# Minibinder replacements against a Cyclocybe aegerita DUF7053 protein

The target was a DUF7053 domain-containing protein from Cyclocybe aegerita.

Target sequence: MNQPSKHPMIQDFWPLFLTRTVILEKCIQGCTQSNALSILHDPEQVFHLSPLVYKIDHDGSWYTLTERLPLFGSYSTTNVYQCQYTKVEEGYDCDVRASLGTRLDVQMRVCGEGKDVVVKEKVVVKALFFLMPYIIFTMTKAHVESSNSLAARLIQS

Starting binder sequence: QRRRFDPPFDDPSDFYRITLEFNDGGHRDTLEFLIPSNASDDEYRDFLSELEREFEASSFAPRRRR

Structure prediction before any mutation:
């Protein structure tokens, strides 16, 4: 079926929001699923895996996270977003609500493989079309850094 | 984004596999990126440039970037 051809002028703004799915996978050697879950099942530890987060507030239902986003040069900005964390058996789910109508549905899972674990994170991103590449970029970099922190913490324990 | 030469992974723990899924007009497509765990700022900049290119040229963009 063709796009509604009857009134095309408003359709010149279609669609403002895109949905994209990002899947991040990594193997962390030398740790167990149980050890990984001991961190992932504690939302305070999870949020502090990000080195950019410096303030965490909770009103009983939603976490409000404040982070410093580096821009360019010496400039940075403050980013505030809300998250609803739900513990699940092999990880957690997180419903993220950020500025400009951006939403992320995060599923973090770990699976044991011998002496290692595989971390798999699935993120469904809904954002304005012109923001989407920057959101995927910043999200990917942040999650790589957080997963590196997770791996480092597991090795130290 | 940035790939080493073939061959395959020497050590899978050295890389993150990033899979990006698109659904445009009922057409499904995926892009795969390999990002080193210790990726440099230049490697991240290349990743961003490839993302921007894909969203600008989505109607004819290949599953792989140039």
């Amino acid at each position: 079926m063709n796009q509604p051809s009857k009134h095309p002028m408003i359709q010149d703004f279609w669609p403002l929001f895109l949905t994209r799915t990002v899947i991040l996978e990594k193997c962390i050697q030398g740790c167990t699923q149980s050890n990984a879950l001991s961190i992932l099942h504690d939302p305070e530890q999870v949020f502090h895996l990000s080195p950019l987060v410096y303030k965490i507030d909770h009103d009983g239902s939603w976490y409000t996270l404040t982070e410093r986003l580096p821009l360019f040069g010496s400039y940075s900005t403050t980013n505030v977003y809300q998250c609803q964390y739900t513990k699940v058996e092999e990880g957690y789910d997180c419903d993220v609500r950020a500025s400009l109508g951006t939403r992320l549905d995060v599923q973090m899972r770990v699976c044991g493989e011998g002496k290692d674990v595989v971390v798999k994170e699935k993120v469904v991103v809904k954002a304005l079309f012109f923001l989407m590449p920057y959101i995927i970029f910043t999200m990917t970099k942040a999650h790589v850094e957080s997963s590196n922190s997770l791996a480092a913490r597991l090795i130290q324990s | 984004q940035r790939r080493r030469f073939d061959p395959p992974f020497d050590d899978p723990s050295d890389f993150y596999r990033i899979t990006l899924e698109f659904n445009d007009g009922g057409h499904r497509d995926t892009l795969e990126f390999l990002i080193p765990s210790n990726a440099s700022d230049d490697e991240y900049r290349d990743f961003l440039s490839e993302l921007e290119r894909e969203f600008e040229a989505s109607s004819f963009a290949p599953r792989r970037r140039r």

All structures and binding effects here were computed, and would need experiments to confirm them.

## Trial 1

Phe22Gln, Phe47Met and Leu48Ile made a much poorer predicted binder than the starting design. The binder's Phe22 had rested against target Arg20, while its helical Phe47 and Leu48 met target Phe137. Removing two aromatic rings may have weakened this packing, but the variant could not be placed reliably. The starting design remained the current lead.

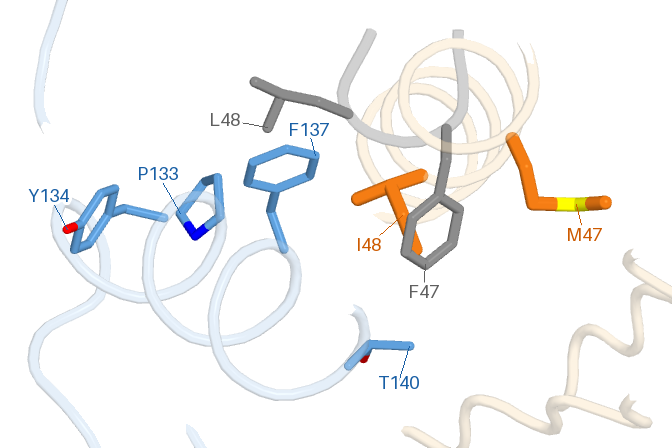
Leu48Ile and Phe47Met near target Phe137 and Thr140, with old side chains gray, new ones orange and target residues blue. Each close-up shows one of several predicted models, with close polar atoms joined by dashes; the text follows the consensus of the predictions, so the two can differ.

## Trial 2

Asn23Leu, Tyr44Phe and Leu48Ile brought a large predicted loss and were dropped. The binder's Asn23 had made no consistent contact, whereas its Tyr44 lay against target Phe137 and Lys141. No dependable complex emerged. Leu48Ile recurred here, and its beta-branched side chain may have suited the helix poorly, though it was never tested alone.

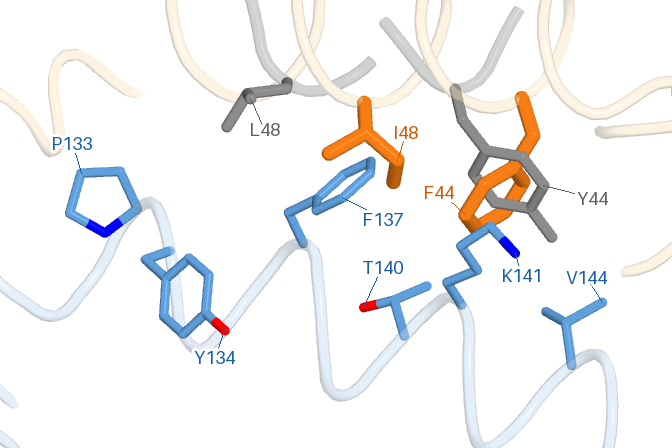
Tyr44Phe and Leu48Ile beside target Phe137, Thr140 and Lys141.

## Trial 3

With Tyr16Ile, Glu21Thr, Ser37His and Glu52Arg, the design was expected to be a far weaker binder and was set aside. The binder's Tyr16 had contacted target Lys26, Val144, Ser147 and Asn148, and its Ser37 had hydrogen-bonded to Lys26 and Asn148. Isoleucine perhaps could not fill the ring's place, although the variant's position was too uncertain to tell.

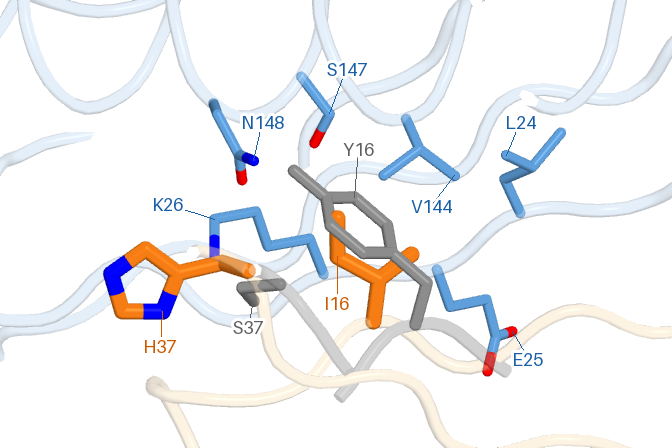
Tyr16Ile and Ser37His near target Lys26, Val144 and Asn148.

## Trial 4

Phe15Tyr, Tyr44Trp and Leu48His gave a predicted gain and became the current lead. The binder's Trp44 kept tyrosine's contacts with target Phe137 and Lys141 and also reached Thr140 and Val144. Its His48 still met Phe137, and its Tyr15 stayed peripheral, while its Leu51 lost touch with target Pro133. The indole's broader coverage of the target helix was a plausible, though not isolated, cause.

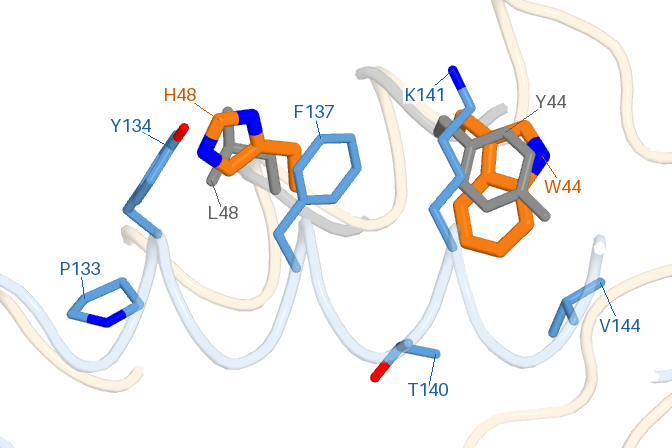
Tyr44Trp and Leu48His with target Phe137, Thr140, Lys141 and Val144.

## Trial 5

A large predicted loss followed Pro12Ile, Ser13Thr, Glu21Asp and Phe47Leu, so the lead stood. The binder's Ser13 had engaged target Lys26 and Gln29, and its Phe47 had covered target Phe137 and Thr140; neither replacement held a lasting contact. Binder Asp11 also lost target Gln29, and binder Phe60 lost target Phe129. Although strand pairing survived at binder position 21, both loop and helix appeared to have loosened.

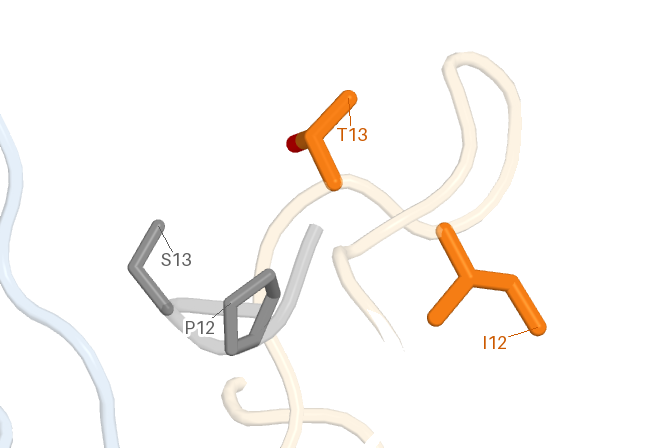
Ser13Thr and Pro12Ile, with the old binder overlaid on the new pose and no target residue near enough to draw.

## Trial 6

Ile18Thr, Thr19Asn and Leu51Lys produced a far poorer predicted binder, which was discarded. The binder's Ile18 had contacted target Leu24 and Thr140, its Thr19 had paired with the backbone of target Ile23, and its Leu51 had met target Ile136 and Phe137. No reliable arrangement was found, possibly because polar groups now faced largely hydrophobic surfaces.

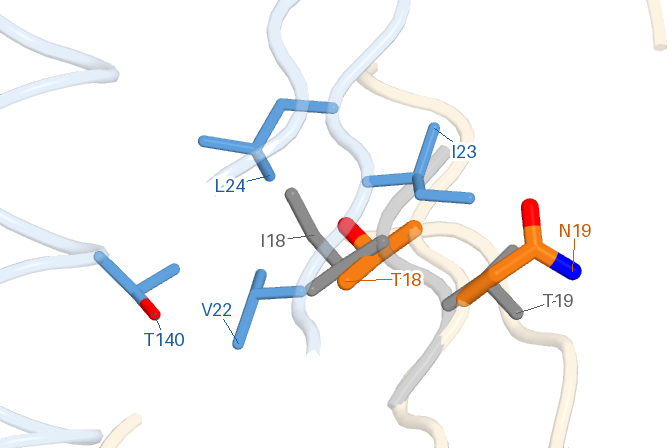
Ile18Thr and Thr19Asn beside target Ile23, Leu24 and Thr140.

## Trial 7

The design carrying Leu20Ile, Phe22Met, Ser37Thr and Phe55Asp was expected to be a stronger binder and took over as the current lead. The binder's Ile20 settled against target Val22 and Ile136, which leucine had only grazed, and its Met22 retained target Arg20. Binder Thr37 kept the bond to target Asn148 but lost that to Lys26.

Binder Asp55 gave up most of phenylalanine's contacts, keeping only target Pro133. Closer packing at binder position 20, or an acid near target Arg20, may have compensated.

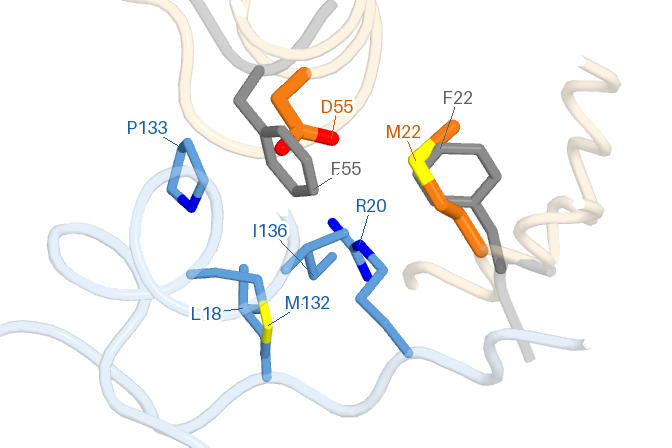
Phe55Asp and Phe22Met near target Leu18, Arg20 and Pro133.

## Trial 8

Pro12Ala, Tyr15Leu, Phe47Leu and Ser59Thr amounted to a predicted loss and were not kept. The binder's Thr59 preserved serine's hydrogen bond to target Arg20 and added contact with target Leu18. However, binder Leu47 again failed to hold target Phe137 and Thr140, and binder Asp11 again lost target Gln29. Both the aromatic ring and the loop's rigid proline may have mattered.

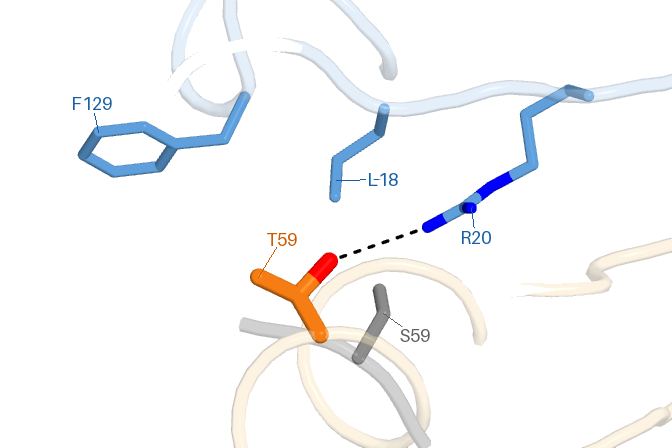
Ser59Thr with target Leu18, Arg20 and Phe129.

## Trial 9

Arg17Lys, Ile20Glu, Met22Val and Leu51Val yielded a much poorer predicted binder, leaving the lead unchanged. The binder's Lys17 and Val22 preserved the earlier contacts, and its Val51 traded target Phe137 for Pro133. Binder Glu20 lost isoleucine's packing against target Val22 and Ile136, suggesting that a carboxylate suited this nonpolar patch badly.

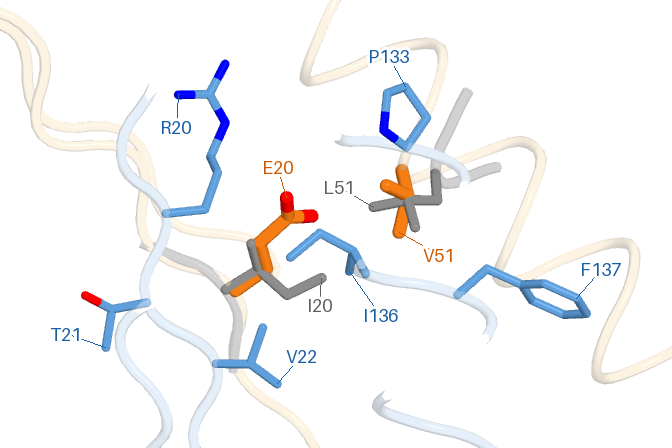
Leu51Val and Ile20Glu near target Val22, Pro133, Ile136 and Phe137.

## Trial 10

After Glu21Lys, Met22Ile, Asp24Ser and Glu52Asp, the design was expected to be a weaker binder and was dropped. The binder's Asp24 had formed a salt bridge with target Arg20, whereas serine offered only a hydrogen bond. The other replacements kept their contacts, so weaker charge pairing was a reasonable explanation.

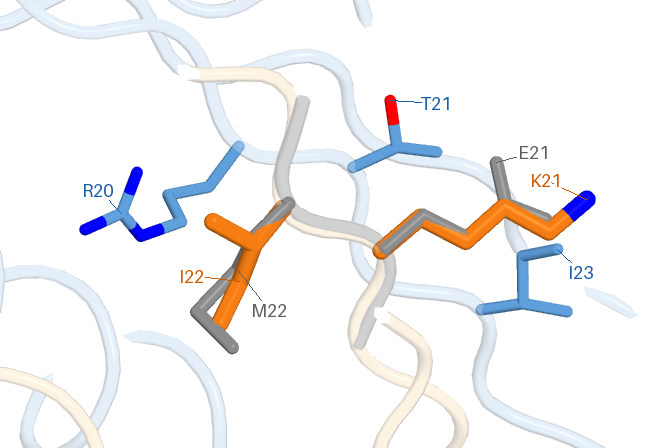
Glu21Lys and Met22Ile beside target Arg20, Thr21 and Ile23.

## Trial 11

Arg17Phe, Glu21His and Trp44Glu caused a large predicted loss, and the lead was retained. Binder positions 17 and 21 had paired through their backbones with target Glu25 and Thr21. Glutamate probably could not replace the binder tryptophan's broad cover of target Phe137, Thr140, Lys141 and Val144, but no trustworthy complex was available to show this.

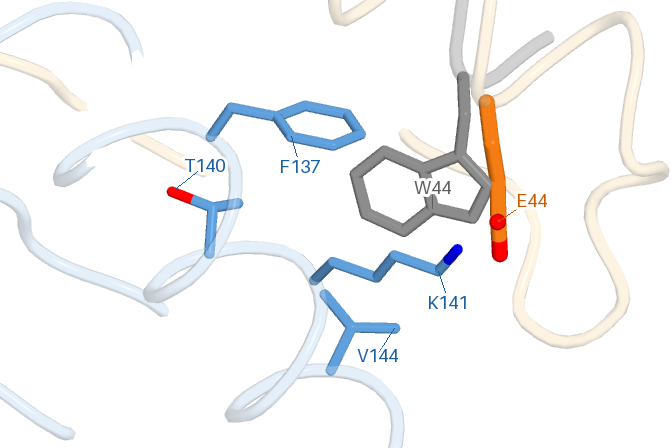
Trp44Glu facing target Phe137, Thr140, Lys141 and Val144.

## Trial 12

Thr19Lys, Glu21Ser and Phe60Leu made a poorer predicted binder and went no further. Backbone pairing with target Ile23 and Thr21 persisted. However, the binder's Leu60 lost phenylalanine's contact with target Phe129, and its Ile18 slipped off target Thr140. Reduced packing thus seemed a likelier cause than broken strand pairing.

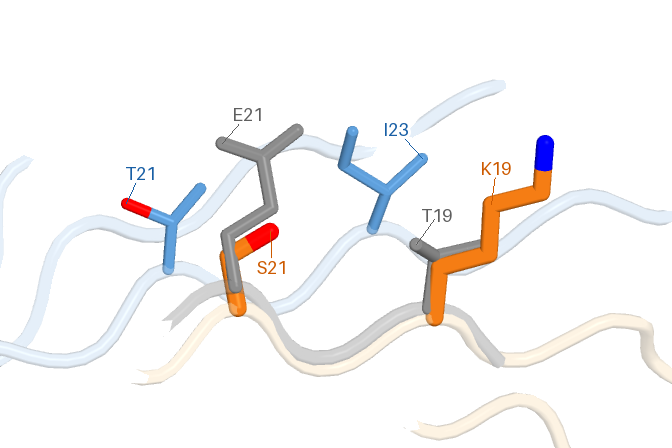
Glu21Ser and Thr19Lys alongside target Thr21 and Ile23.

## Trial 13

Tyr16Phe, Glu21Leu, Thr37Trp and Leu51Val left predicted binding about the same, and the lead stayed. The binder's Phe16 lost tyrosine's hydrogen bonds to target Val144 and Asn148 but kept its packing and added target Leu24. Binder Trp37 still bonded to target Asn148 through its backbone, and binder Val51 again exchanged target Phe137 for Pro133. The tyrosine hydroxyl appeared dispensable, unless other replacements offset its loss.

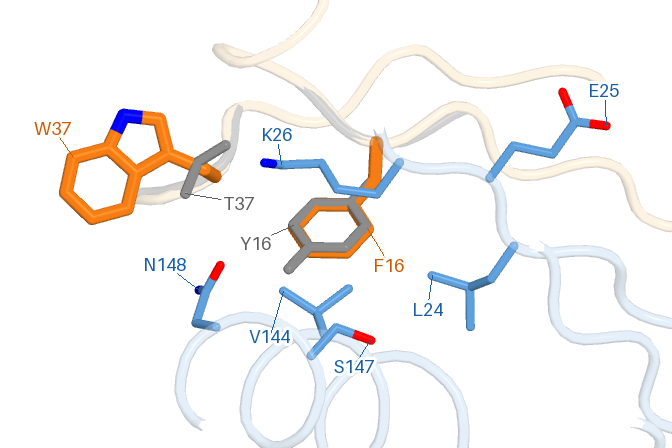
Tyr16Phe and Thr37Trp near target Leu24, Lys26, Val144 and Asn148.

## Trial 14

Glu21His, Asp24Trp, Thr37Met and Trp44Asp gave a design expected to be a much weaker binder, which was not kept. The replacements removed both the binder's acidic partner for target Arg20 and its indole over target Phe137 and Val144. Either might have been costly, but the placement was too uncertain to separate them.

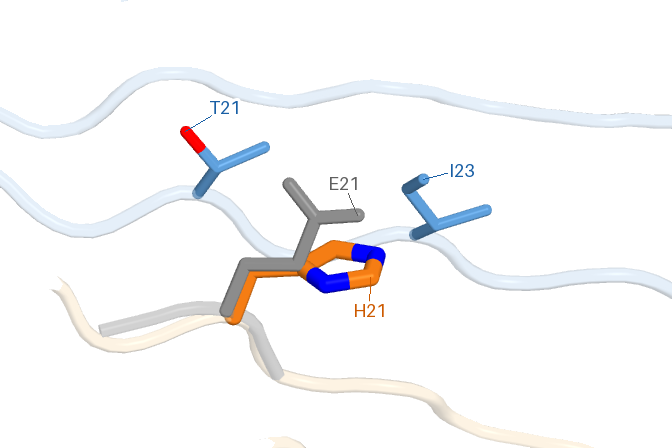
Glu21His next to target Thr21 and Ile23.

## Trial 15

Asp11Asn, Ile20Asp and Met22Asp resulted in a predicted loss, so the lead held. The binder's Asn11 still bonded to target Gln29. Its Asp20 left target Val22 and Ile136 for a salt bridge with target Arg20, while its Asp24 lost that bridge and its Asp22 only skimmed the arginine. New hydrogen bonds from binder Asn23 to target Thr19 and Thr21 apparently did not repay the lost packing.

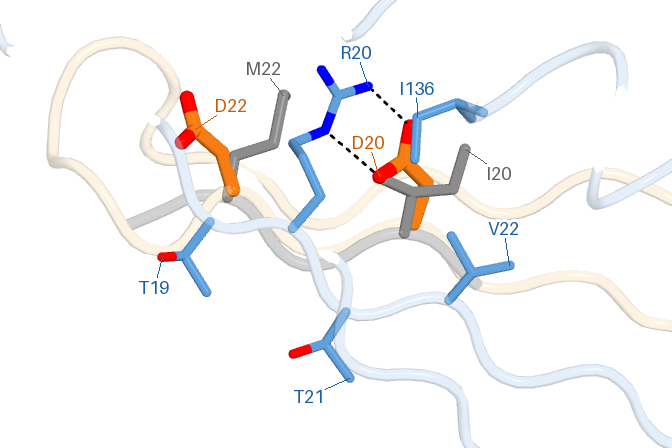
Ile20Asp and Met22Asp near target Arg20, Val22 and Ile136.

## Trial 16

Asp6Gly, Tyr16Phe and Ser59Ile made a better predicted binder, which became the current lead. Binder position 6 stayed clear of the target, and binder Phe16 kept the ring's packing without the hydrogen bonds. The binder's Ile59 exchanged a hydrogen bond to target Arg20 for hydrophobic contact with target Leu18. Binder Arg17 also gained a salt bridge to target Glu25, and binder Leu51 regained target Pro133. These additions may together have explained the gain.

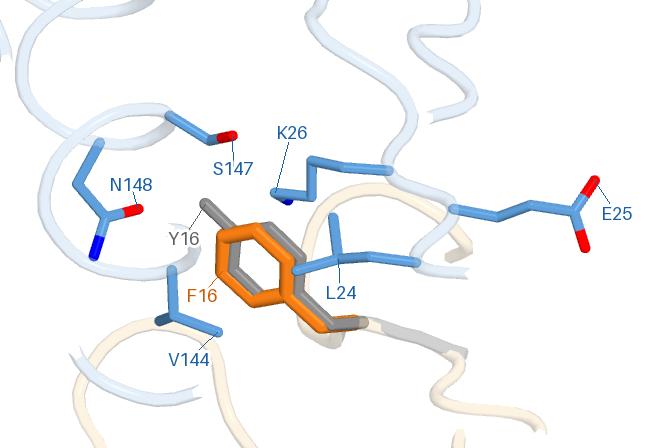
Tyr16Phe among target Lys26, Val144, Ser147 and Asn148.

## The best design and what the predictions favor

The best design combined the replacements from trials 4, 7 and 16 and was expected to be a much stronger binder than the starting design.

Final binder sequence: QRRRFGPPFDDPSDYFRITIEMNDGGHRDTLEFLIPTNASDDEWRDFHSELEREDEASIFAPRRRR

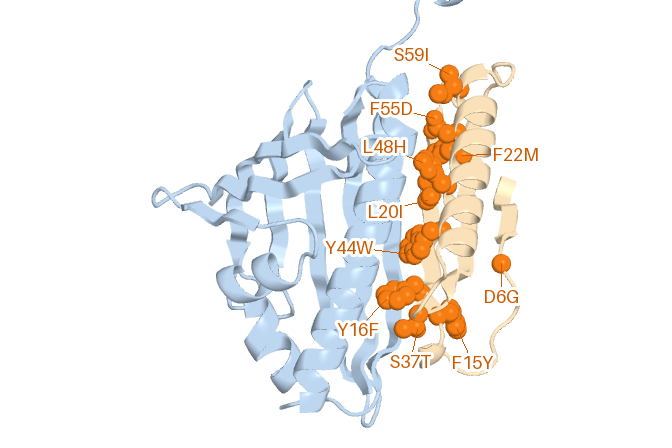
The final complex, with the target pale blue, the binder pale orange and side chains that differ from the start as orange spheres.

The predictions favored a binder strand pairing through positions 17, 19 and 21 with the backbone of target Glu25, Ile23 and Thr21. Along that strand, they favored an aromatic ring at position 16 against target Lys26, Val144, Ser147 and Asn148, and isoleucines at 18 and 20 against target Leu24, Val22 and Ile136.

On the binder helix, the preferred set was Trp44, Phe47, His48 and Leu51 around target Phe137, with Ile59 against target Leu18. Charges fitted where they had partners: binder Asp24 and Asp55 with target Arg20, and binder Arg17 with target Glu25. Binder Ser13 and Thr37 added hydrogen bonds around target Lys26, Gln29 and Asn148.

Because replacements always came in groups, individual preferences remained inferences. With that caveat, the predictions argued against acids at binder positions 20 and 44, polar side chains at 18 and 51, and removing Pro12, the charge at 24 or the rings at 16, 47 and 60.